A minibinder against a YgiT-family zinc finger/helix-turn-helix protein

The starting binder covers a surface near the target's N-terminus, made up of glutamate-rich strands, loops bearing lysine and hydrophobic side chains, and an adjoining helix. The target is a putative zinc finger/helix-turn-helix protein of the YgiT family from Halomonadaceae, possibly a single domain of it. The binder has 65 residues in three helices, with the first and third facing the target. All structures and binding effects described here are computed predictions, not measurements.

Target sequence: MGHCKLCGSHEIQQYTEVEPVKYKETVLQVPMEYSVCAECEREFVATEQIRRNDAAVRDAKRAQDGLLTGSDIVRLRSELKLNQEVAALLFGGGRNAFSKYERGEVTQSASMDRLLRLCYRHPELVEDLKALSHRSCAFRMRVIGHQVSGGSGDTESWETHPPDAGDAVDSSDFSHYRVKTLVVEELQYG

Starting binder: MSRAERMERSFMMSIEALARAGVSDDRLQRLIDAYKAYEEAPEGDAELRSAIYREVERLLDEASQ

Folding the sequences together gives this model.
Amino acid sequence: MGHCKLCGSHEIQQYTEVEPVKYKETVLQVPMEYSVCAECEREFVATEQIRRNDAAVRDAKRAQDGLLTGSDIVRLRSELKLNQEVAALLFGGGRNAFSKYERGEVTQSASMDRLLRLCYRHPELVEDLKALSHRSCAFRMRVIGHQVSGGSGDTESWETHPPDAGDAVDSSDFSHYRVKTLVVEELQYG
Amino acid sequence: MSRAERMERSFMMSIEALARAGVSDDRLQRLIDAYKAYEEAPEGDAELRSAIYREVERLLDEASQ
Repeated sequence: MGHCKLCGSHEIQQYTEVEPVKYKETVLQVPMEYSVCAECEREFVATEQIRRNDAAVRDAKRAQDGLLTGSDIVRLRSELKLNQEVAALLFGGGRNAFSKYERGEVTQSASMDRLLRLCYRHPELVEDLKALSHRSCAFRMRVIGHQVSGGSGDTESWETHPPDAGDAVDSSDFSHYRVKTLVVEELQYG
Repeated sequence: MSRAERMERSFMMSIEALARAGVSDDRLQRLIDAYKAYEEAPEGDAELRSAIYREVERLLDEASQ
């Protein structure tokens, strides 16, 4: 609460220091918070400071790994004009995923990170994601009642992909896309 | 001196103050054990580290009553 557990003083000062954190083959410089009782000089870390410090470490590690940080994701989502709930529906990851990514509680998968980056560079892909959600619900192979696109919520699942026409809002339009590096890259990597 | 080293030193000074105030060895040992658990907790498990540190603070509050 707002007092020193040792002496009872309410005069608590908050500080931040940059600390070295070892990560892989490098050392990250991370701002870390702590508190000092002005009366008895006890140094401690308050509960909310612990949570913020651990999130700061996670963000520093994300940045080191080339992943979007929590603040990067807030900015990206805002520029795409999506709230957290809609973003979760479109990108997957579960109902609370974007809240957790943005607070630094959970690190997004590399696949999610790449999808976010692609949509940031090519905002029109958001419309394609919306269309894919609607087409998935509209496929005749789905017999369960129609619902808002977000009903497909258990995410990460797209690697198990039965052939569906979902990415083919009009397949013929995307067939034109064959000029695309995608096919060639798969052949090169295969 | 790192922040972690200062925190540990400050904790031990608190233990000494409680000992001078007559707090039992059993209560002091529980505090020391809890702080050791906090120091040993995996760096990447923020929820565990937070929970352990909150227990340290609870025990300190009890002892300094």

Each mutant is made from, and compared with, the best design so far, called the reference. Changes always refer to binder residues.

The first mutant carries S64→H, at the end of helix 3, where serine hydrogen-bonds to the backbone of target K5 and lies against target L6. Predicted binding is weaker, and no reliable pose emerges. The larger histidine may be unable to sit so close to the target backbone.

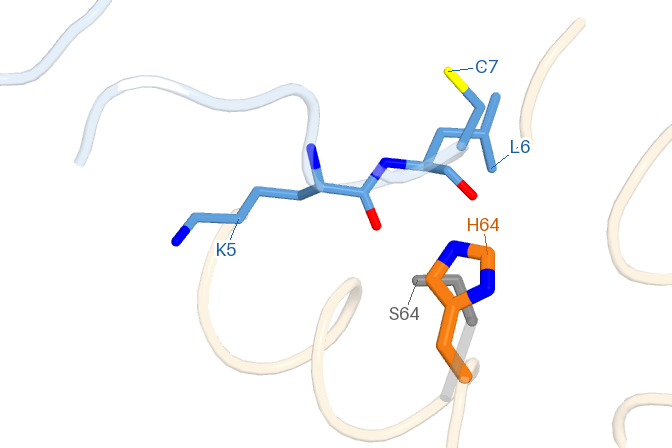
S64→H, overlaid on the earlier pose near target K5, L6 and C7, with the old side chain gray, the new one orange and target residues blue. Throughout, dashed lines are the polar contacts of just the one model drawn; the text goes by what most predictions agree on, which may be fewer bonds.

E16→A shortens a helix 1 residue that has no consistent contact with the target. The modelled interaction gets stronger, and this mutant becomes the reference. The pose shifts, but alanine makes no steady contact either, so the effect is probably indirect, perhaps through a more stable helix or one less negative charge.

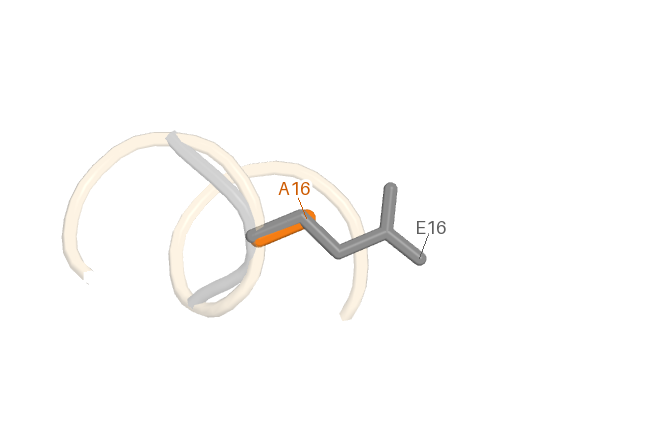
E16→A, with the old binder overlaid on the new pose and no target residue near enough to draw.

The next mutant combines M7→I, Y53→W, L59→M and E62→Q. In helix 1, M7 grazes target E43, F44 and V45. In helix 3, Y53 hydrogen-bonds to the backbone of target V45 and packs against V45 and I50, while L59 and E62 have no steady partners. The set is predicted to be damaging. In a shifted pose, I7 rests on target E43, W53 only brushes target E43 and F44, and binder S10 and S14 lose packing. New contacts to target E19, P20 and E43 apparently do not compensate, though no single change can be blamed.

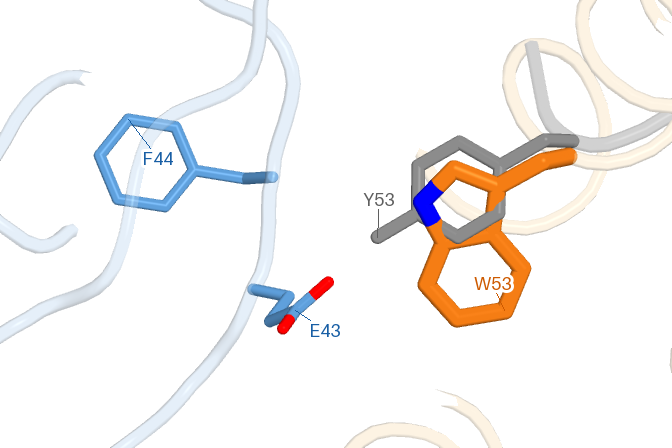
Y53→W near target E43 and F44, with the old binder overlaid on the new pose.

R6→Y, D33→N, E55→W and E57→W are made together. Binder R6 forms salt bridges with target E17 and E43 and a hydrogen bond with target Y34, binder E57 pairs with target R42, and D33 and E55 lack steady contacts. Predicted binding is much weaker, with no dependable pose. Replacing charge partners with bulky aromatic rings is a plausible cause, but the changes cannot be separated.

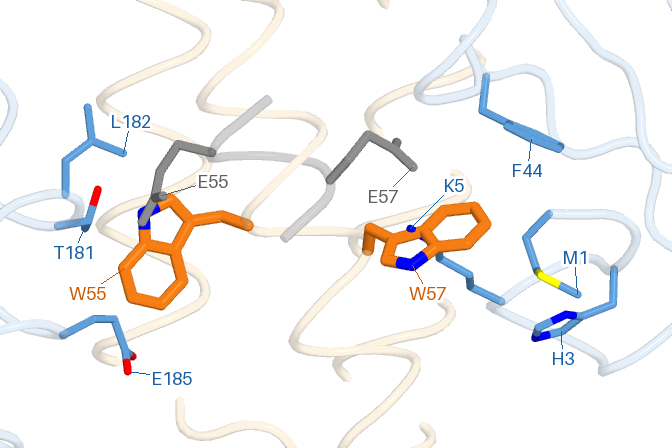
E57→W and E55→W, overlaid on the earlier pose near target K5, F44, L182 and E185.

S10→G removes a helix 1 side chain that lies against target E43 and hydrogen-bonds to its backbone. The modelled interaction gets much weaker, and the binder cannot be placed with confidence. This particular reference may depend on the serine to hold its pose, although there is no reliable structure to confirm that.

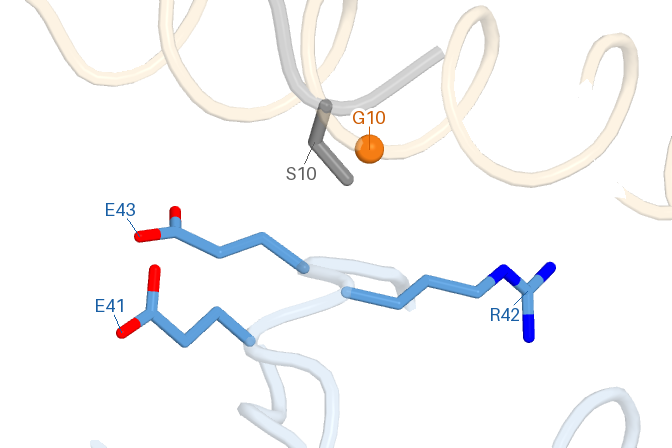
S10→G beside target E41, R42 and E43.

E55→S alters a helix 3 position with no lasting target contact. The change is predicted to be advantageous, and it joins E16→A in the reference. Serine lightly touches V183 and L187 in the target's C-terminal helix, and the pose shifts. Binder R3 gains salt bridges to target E17 and E43 and binder R9 gains one to target E41, while binder R6 releases target E17 and Y34. A small, neutral residue may let this hydrophobic surface approach more easily than glutamate does.

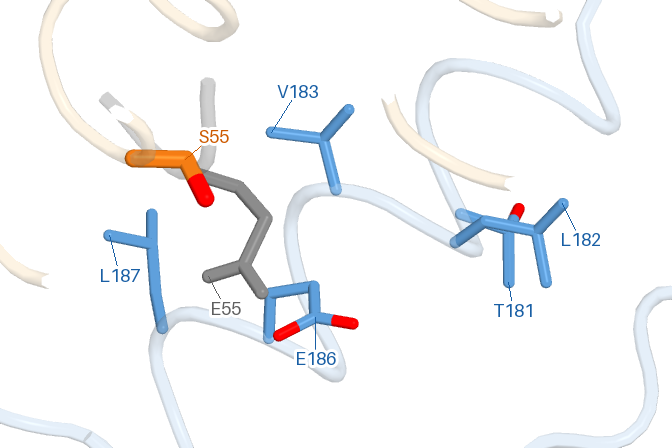
E55→S beside target V183, E186 and L187.

Another mutant brings together S10→P, S14→T, A46→I and E47→K. Binder S10 packs against target R42 and E43, still bonded to the E43 backbone, and S14 skims target L6 and R42. At the start of helix 3, A46 brushes target E19, P20, V21 and M32, while E47 lies on target V21 and V57 and pairs with target K61. Predicted binding is far weaker, and no trustworthy pose is found. Proline could distort helix 1 and lysine could repel target K61, but neither is tested alone.

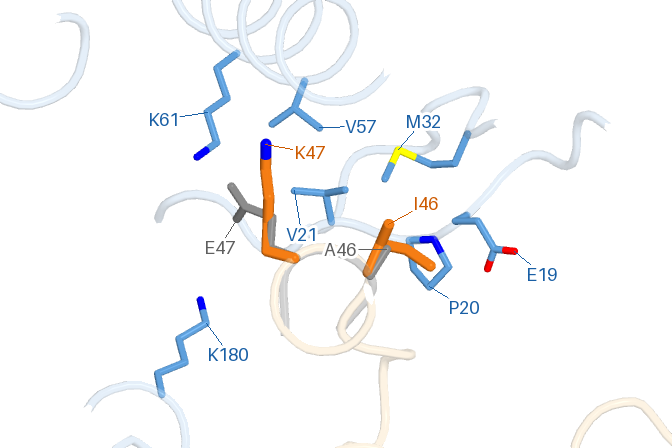
E47→K and A46→I, overlaid on the earlier pose near target V21, M32, V57 and K61.

R3→L, R54→F, E57→Q and E62→Q each remove a charge. Binder R3 bridges to target E17, E19 and E43 and packs against target Y34. Binder R54 rests on target I50 and pairs with target D54, E57 pairs with target K5 and R42, and E62 has no steady partner. The combination is predicted to be severely damaging and yields no convincing pose. Losing salt bridges from both helices at once is the likely reason.

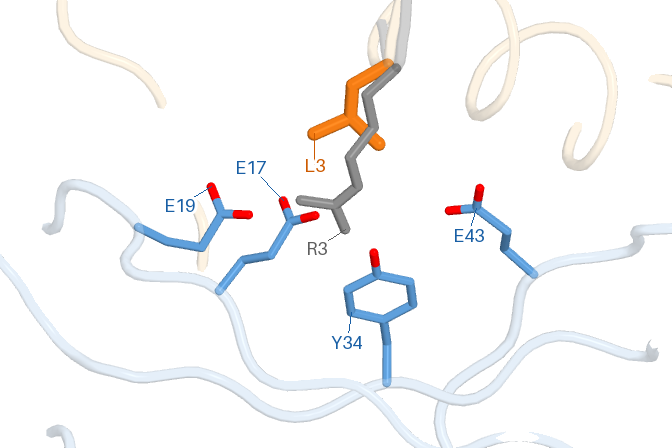
R3→L among target E17, E19, Y34 and E43.

E47→Y replaces only the glutamate that lies on target V21 and V57 and pairs with target K61. The modelled interaction gets weaker. In the shifted pose, tyrosine gives up those contacts and merely grazes target K180, although binder R6 and M13 gain contacts with target E43 and R42, respectively. The ring may be too large for the site beside the valines.

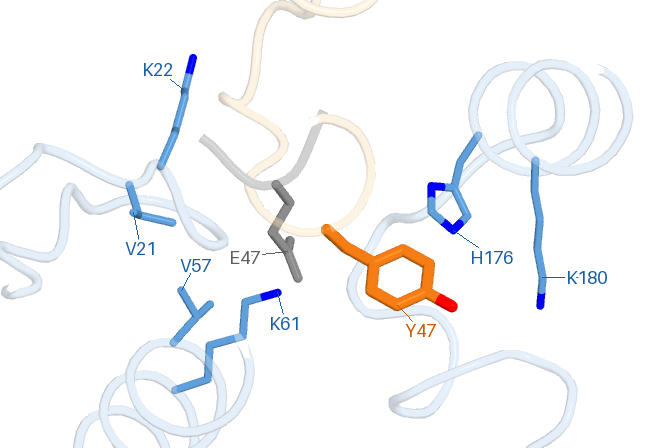
E47→Y near target V21, V57, K61 and K180.

L60→Y changes a helix 3 leucine that packs against target K5 and L6. Predicted binding is much weaker, and no pose is well supported. A rigid ring with a polar tip probably fits poorly against this loop.

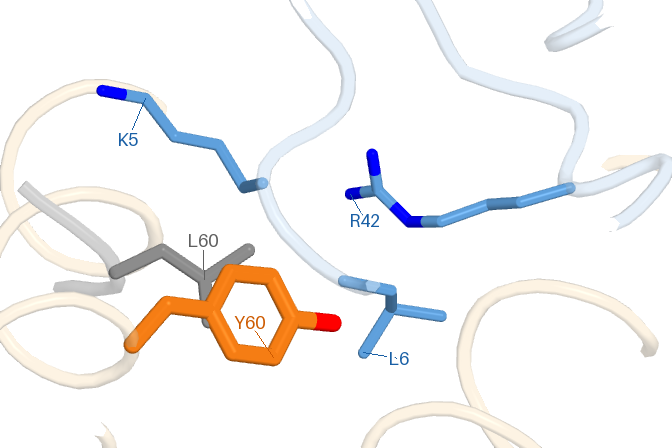
L60→Y beside target K5, L6 and R42.

A34→F enlarges a helix 2 residue that makes no steady target contact. The change is predicted to be tolerated, with essentially no gain, so the reference stays. The pose moves, phenylalanine packs against target F174 and V179, and binder L48, A51 and I52 also meet target F174 or Y177. The contacts do not explain why this added hydrophobic packing brings no benefit.

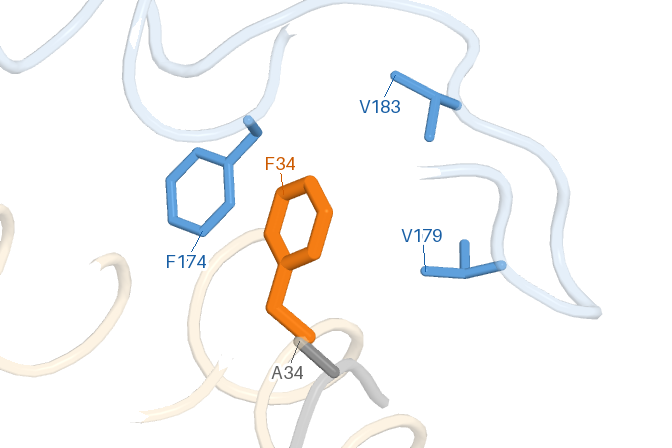
A34→F near target F174, V179 and V183.

L60→M returns to the leucine lying on target K5 and L6. The modelled interaction is about as strong as before, and the change is not carried forward. Methionine keeps target K5 and trades L6 for R42, and binder A46 packs onto target M32. A flexible aliphatic chain can apparently adapt to this site in a way that tyrosine cannot.

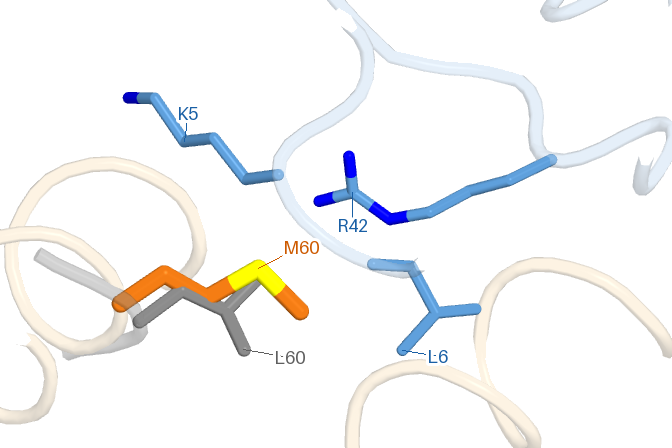
L60→M beside target K5, L6 and R42.

R27→N, E47→L, E57→D and R58→H form the next mutant. Binder R27, in helix 2, just reaches target E186, and R58 just reaches target L187. Binder E47 contacts target V21, V57 and K61, and E57 pairs with target K5 and R42. Predicted binding is about the same, leaving the reference in place. The pose shifts, and N27 and H58 make no steady contacts. L47 keeps the valine packing without the salt bridge, and D57 still pairs with target R42. Binder Y53 gains a hydrogen bond to target E43, while binder R54 loses target D54. Gains and losses may cancel, and fit may matter more than charge at position 47.

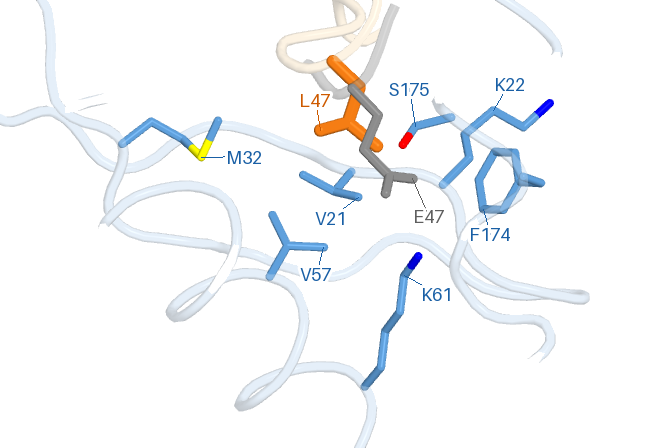
E47→L near target V21, M32, V57 and K61.

R30→L replaces a helix 2 arginine in marginal contact with target E186. The modelled interaction gets far weaker. Leucine finds no steady partner, and the pose shifts. Binder R3 loses its bridges to target E17 and E43 and binder R9 loses target E41, while binder R6 takes up target E17, Y34 and E43. This largely undoes the rearrangement seen with E55→S, but the arginine's slight contact does not explain so large an effect.

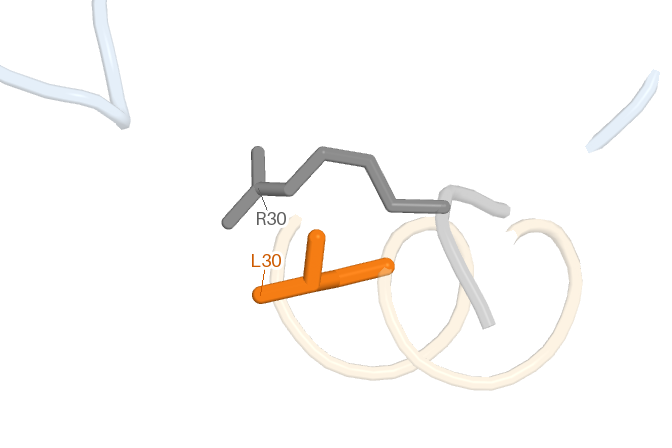
R30→L, with the old binder overlaid on the new pose and no target residue near enough to draw.

S10→G is tried again, now alongside S55, with the serine at position 10 lying against target R42 and E43 and bonded to the E43 backbone. Predicted binding is stronger, and the mutant becomes the reference. Glycine only grazes target R42. The two backgrounds differ solely by E55→S, so the rearranged salt bridges may now hold helix 1 without the serine's help. The contacts leave unclear why glycine is actually preferred.

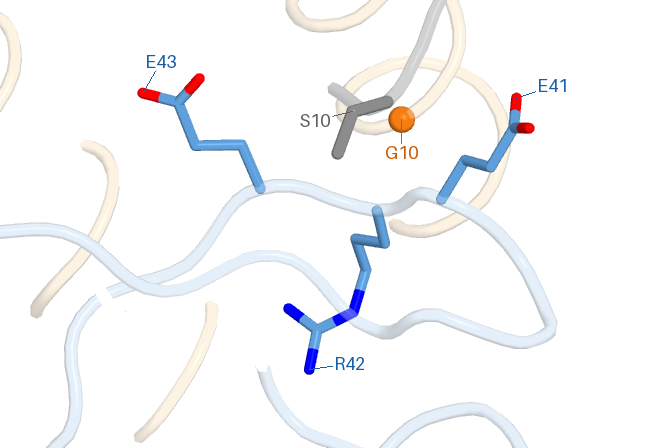
S10→G beside target E41, R42 and E43.

R20→E, E43→Y, R49→K and Y53→D are introduced together. Binder R20, in helix 1, has no steady contact, and binder E43, in a loop, packs against target V27. In helix 3, R49 pairs with target E19, and Y53 hydrogen-bonds to target E43 and lies on E43, F44 and V45. The set is predicted to be advantageous and becomes the reference. E20 still has no partner, Y43 stays on target V27, K49 brushes target V45, and D53 packs against target V45 and I50. Binder A46 and E57 gain packing on target V21 and K5, respectively, while M7 leaves target E43. Smaller side chains may let helix 3 settle closer, but no change can be credited individually.

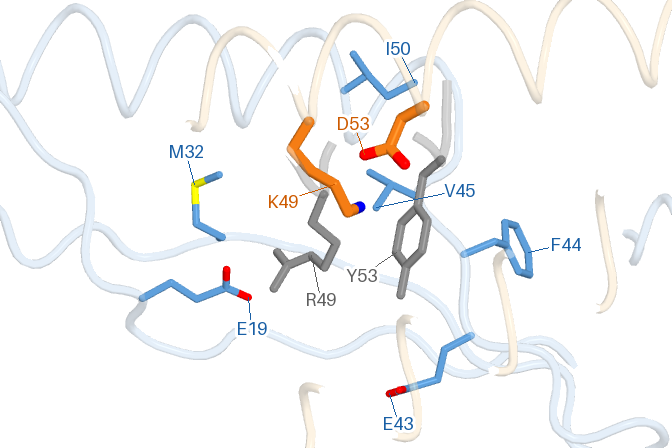
Y53→D and R49→K near target E19, E43, V45 and I50.

This mutant is the best design overall, carrying S10→G, E16→A, R20→E, E43→Y, R49→K, Y53→D and E55→S. Its interface is modelled with confidence, and its predicted binding is much stronger than that of the starting binder.

Final binder: MSRAERMERGFMMSIAALAEAGVSDDRLQRLIDAYKAYEEAPYGDAELKSAIDRSVERLLDEASQ

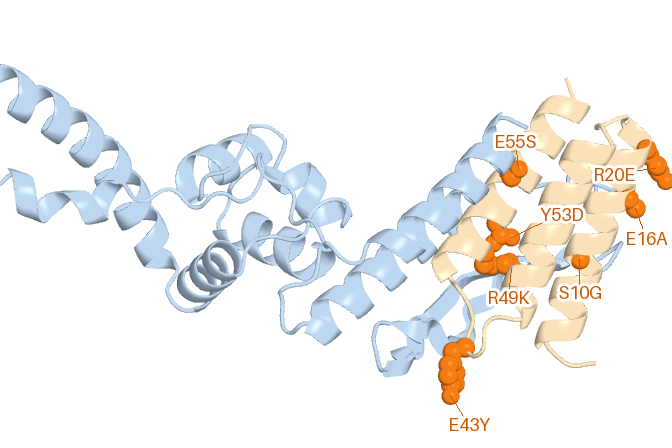
The final complex, with the target pale blue, the binder pale orange and side chains that differ from the start as orange spheres.

For this target, the predictions favor complementary charges along both main helices. Arginines at binder positions 3, 6 and 9 meet the acidic strands bearing target E17, E19, E41 and E43. Binder R54 pairs with target D54, and acidic residues at binder 57 and 61 pair with target K5. Packing comes from binder M13, A17 and L60 around target L6, from binder residues 53 and 54 against target I50, and from binder A34, E47, A51 and R58 along the target's C-terminal helix.

The predictions also favor small residues at binder positions 16 and 55, leucine or methionine at 60, and keeping R30 and S64. Glycine at 10 is favored only in the presence of S55. They argue against tyrosine at 47 or 60, histidine at 64, leucine at 30, and removing several salt-bridging residues at once.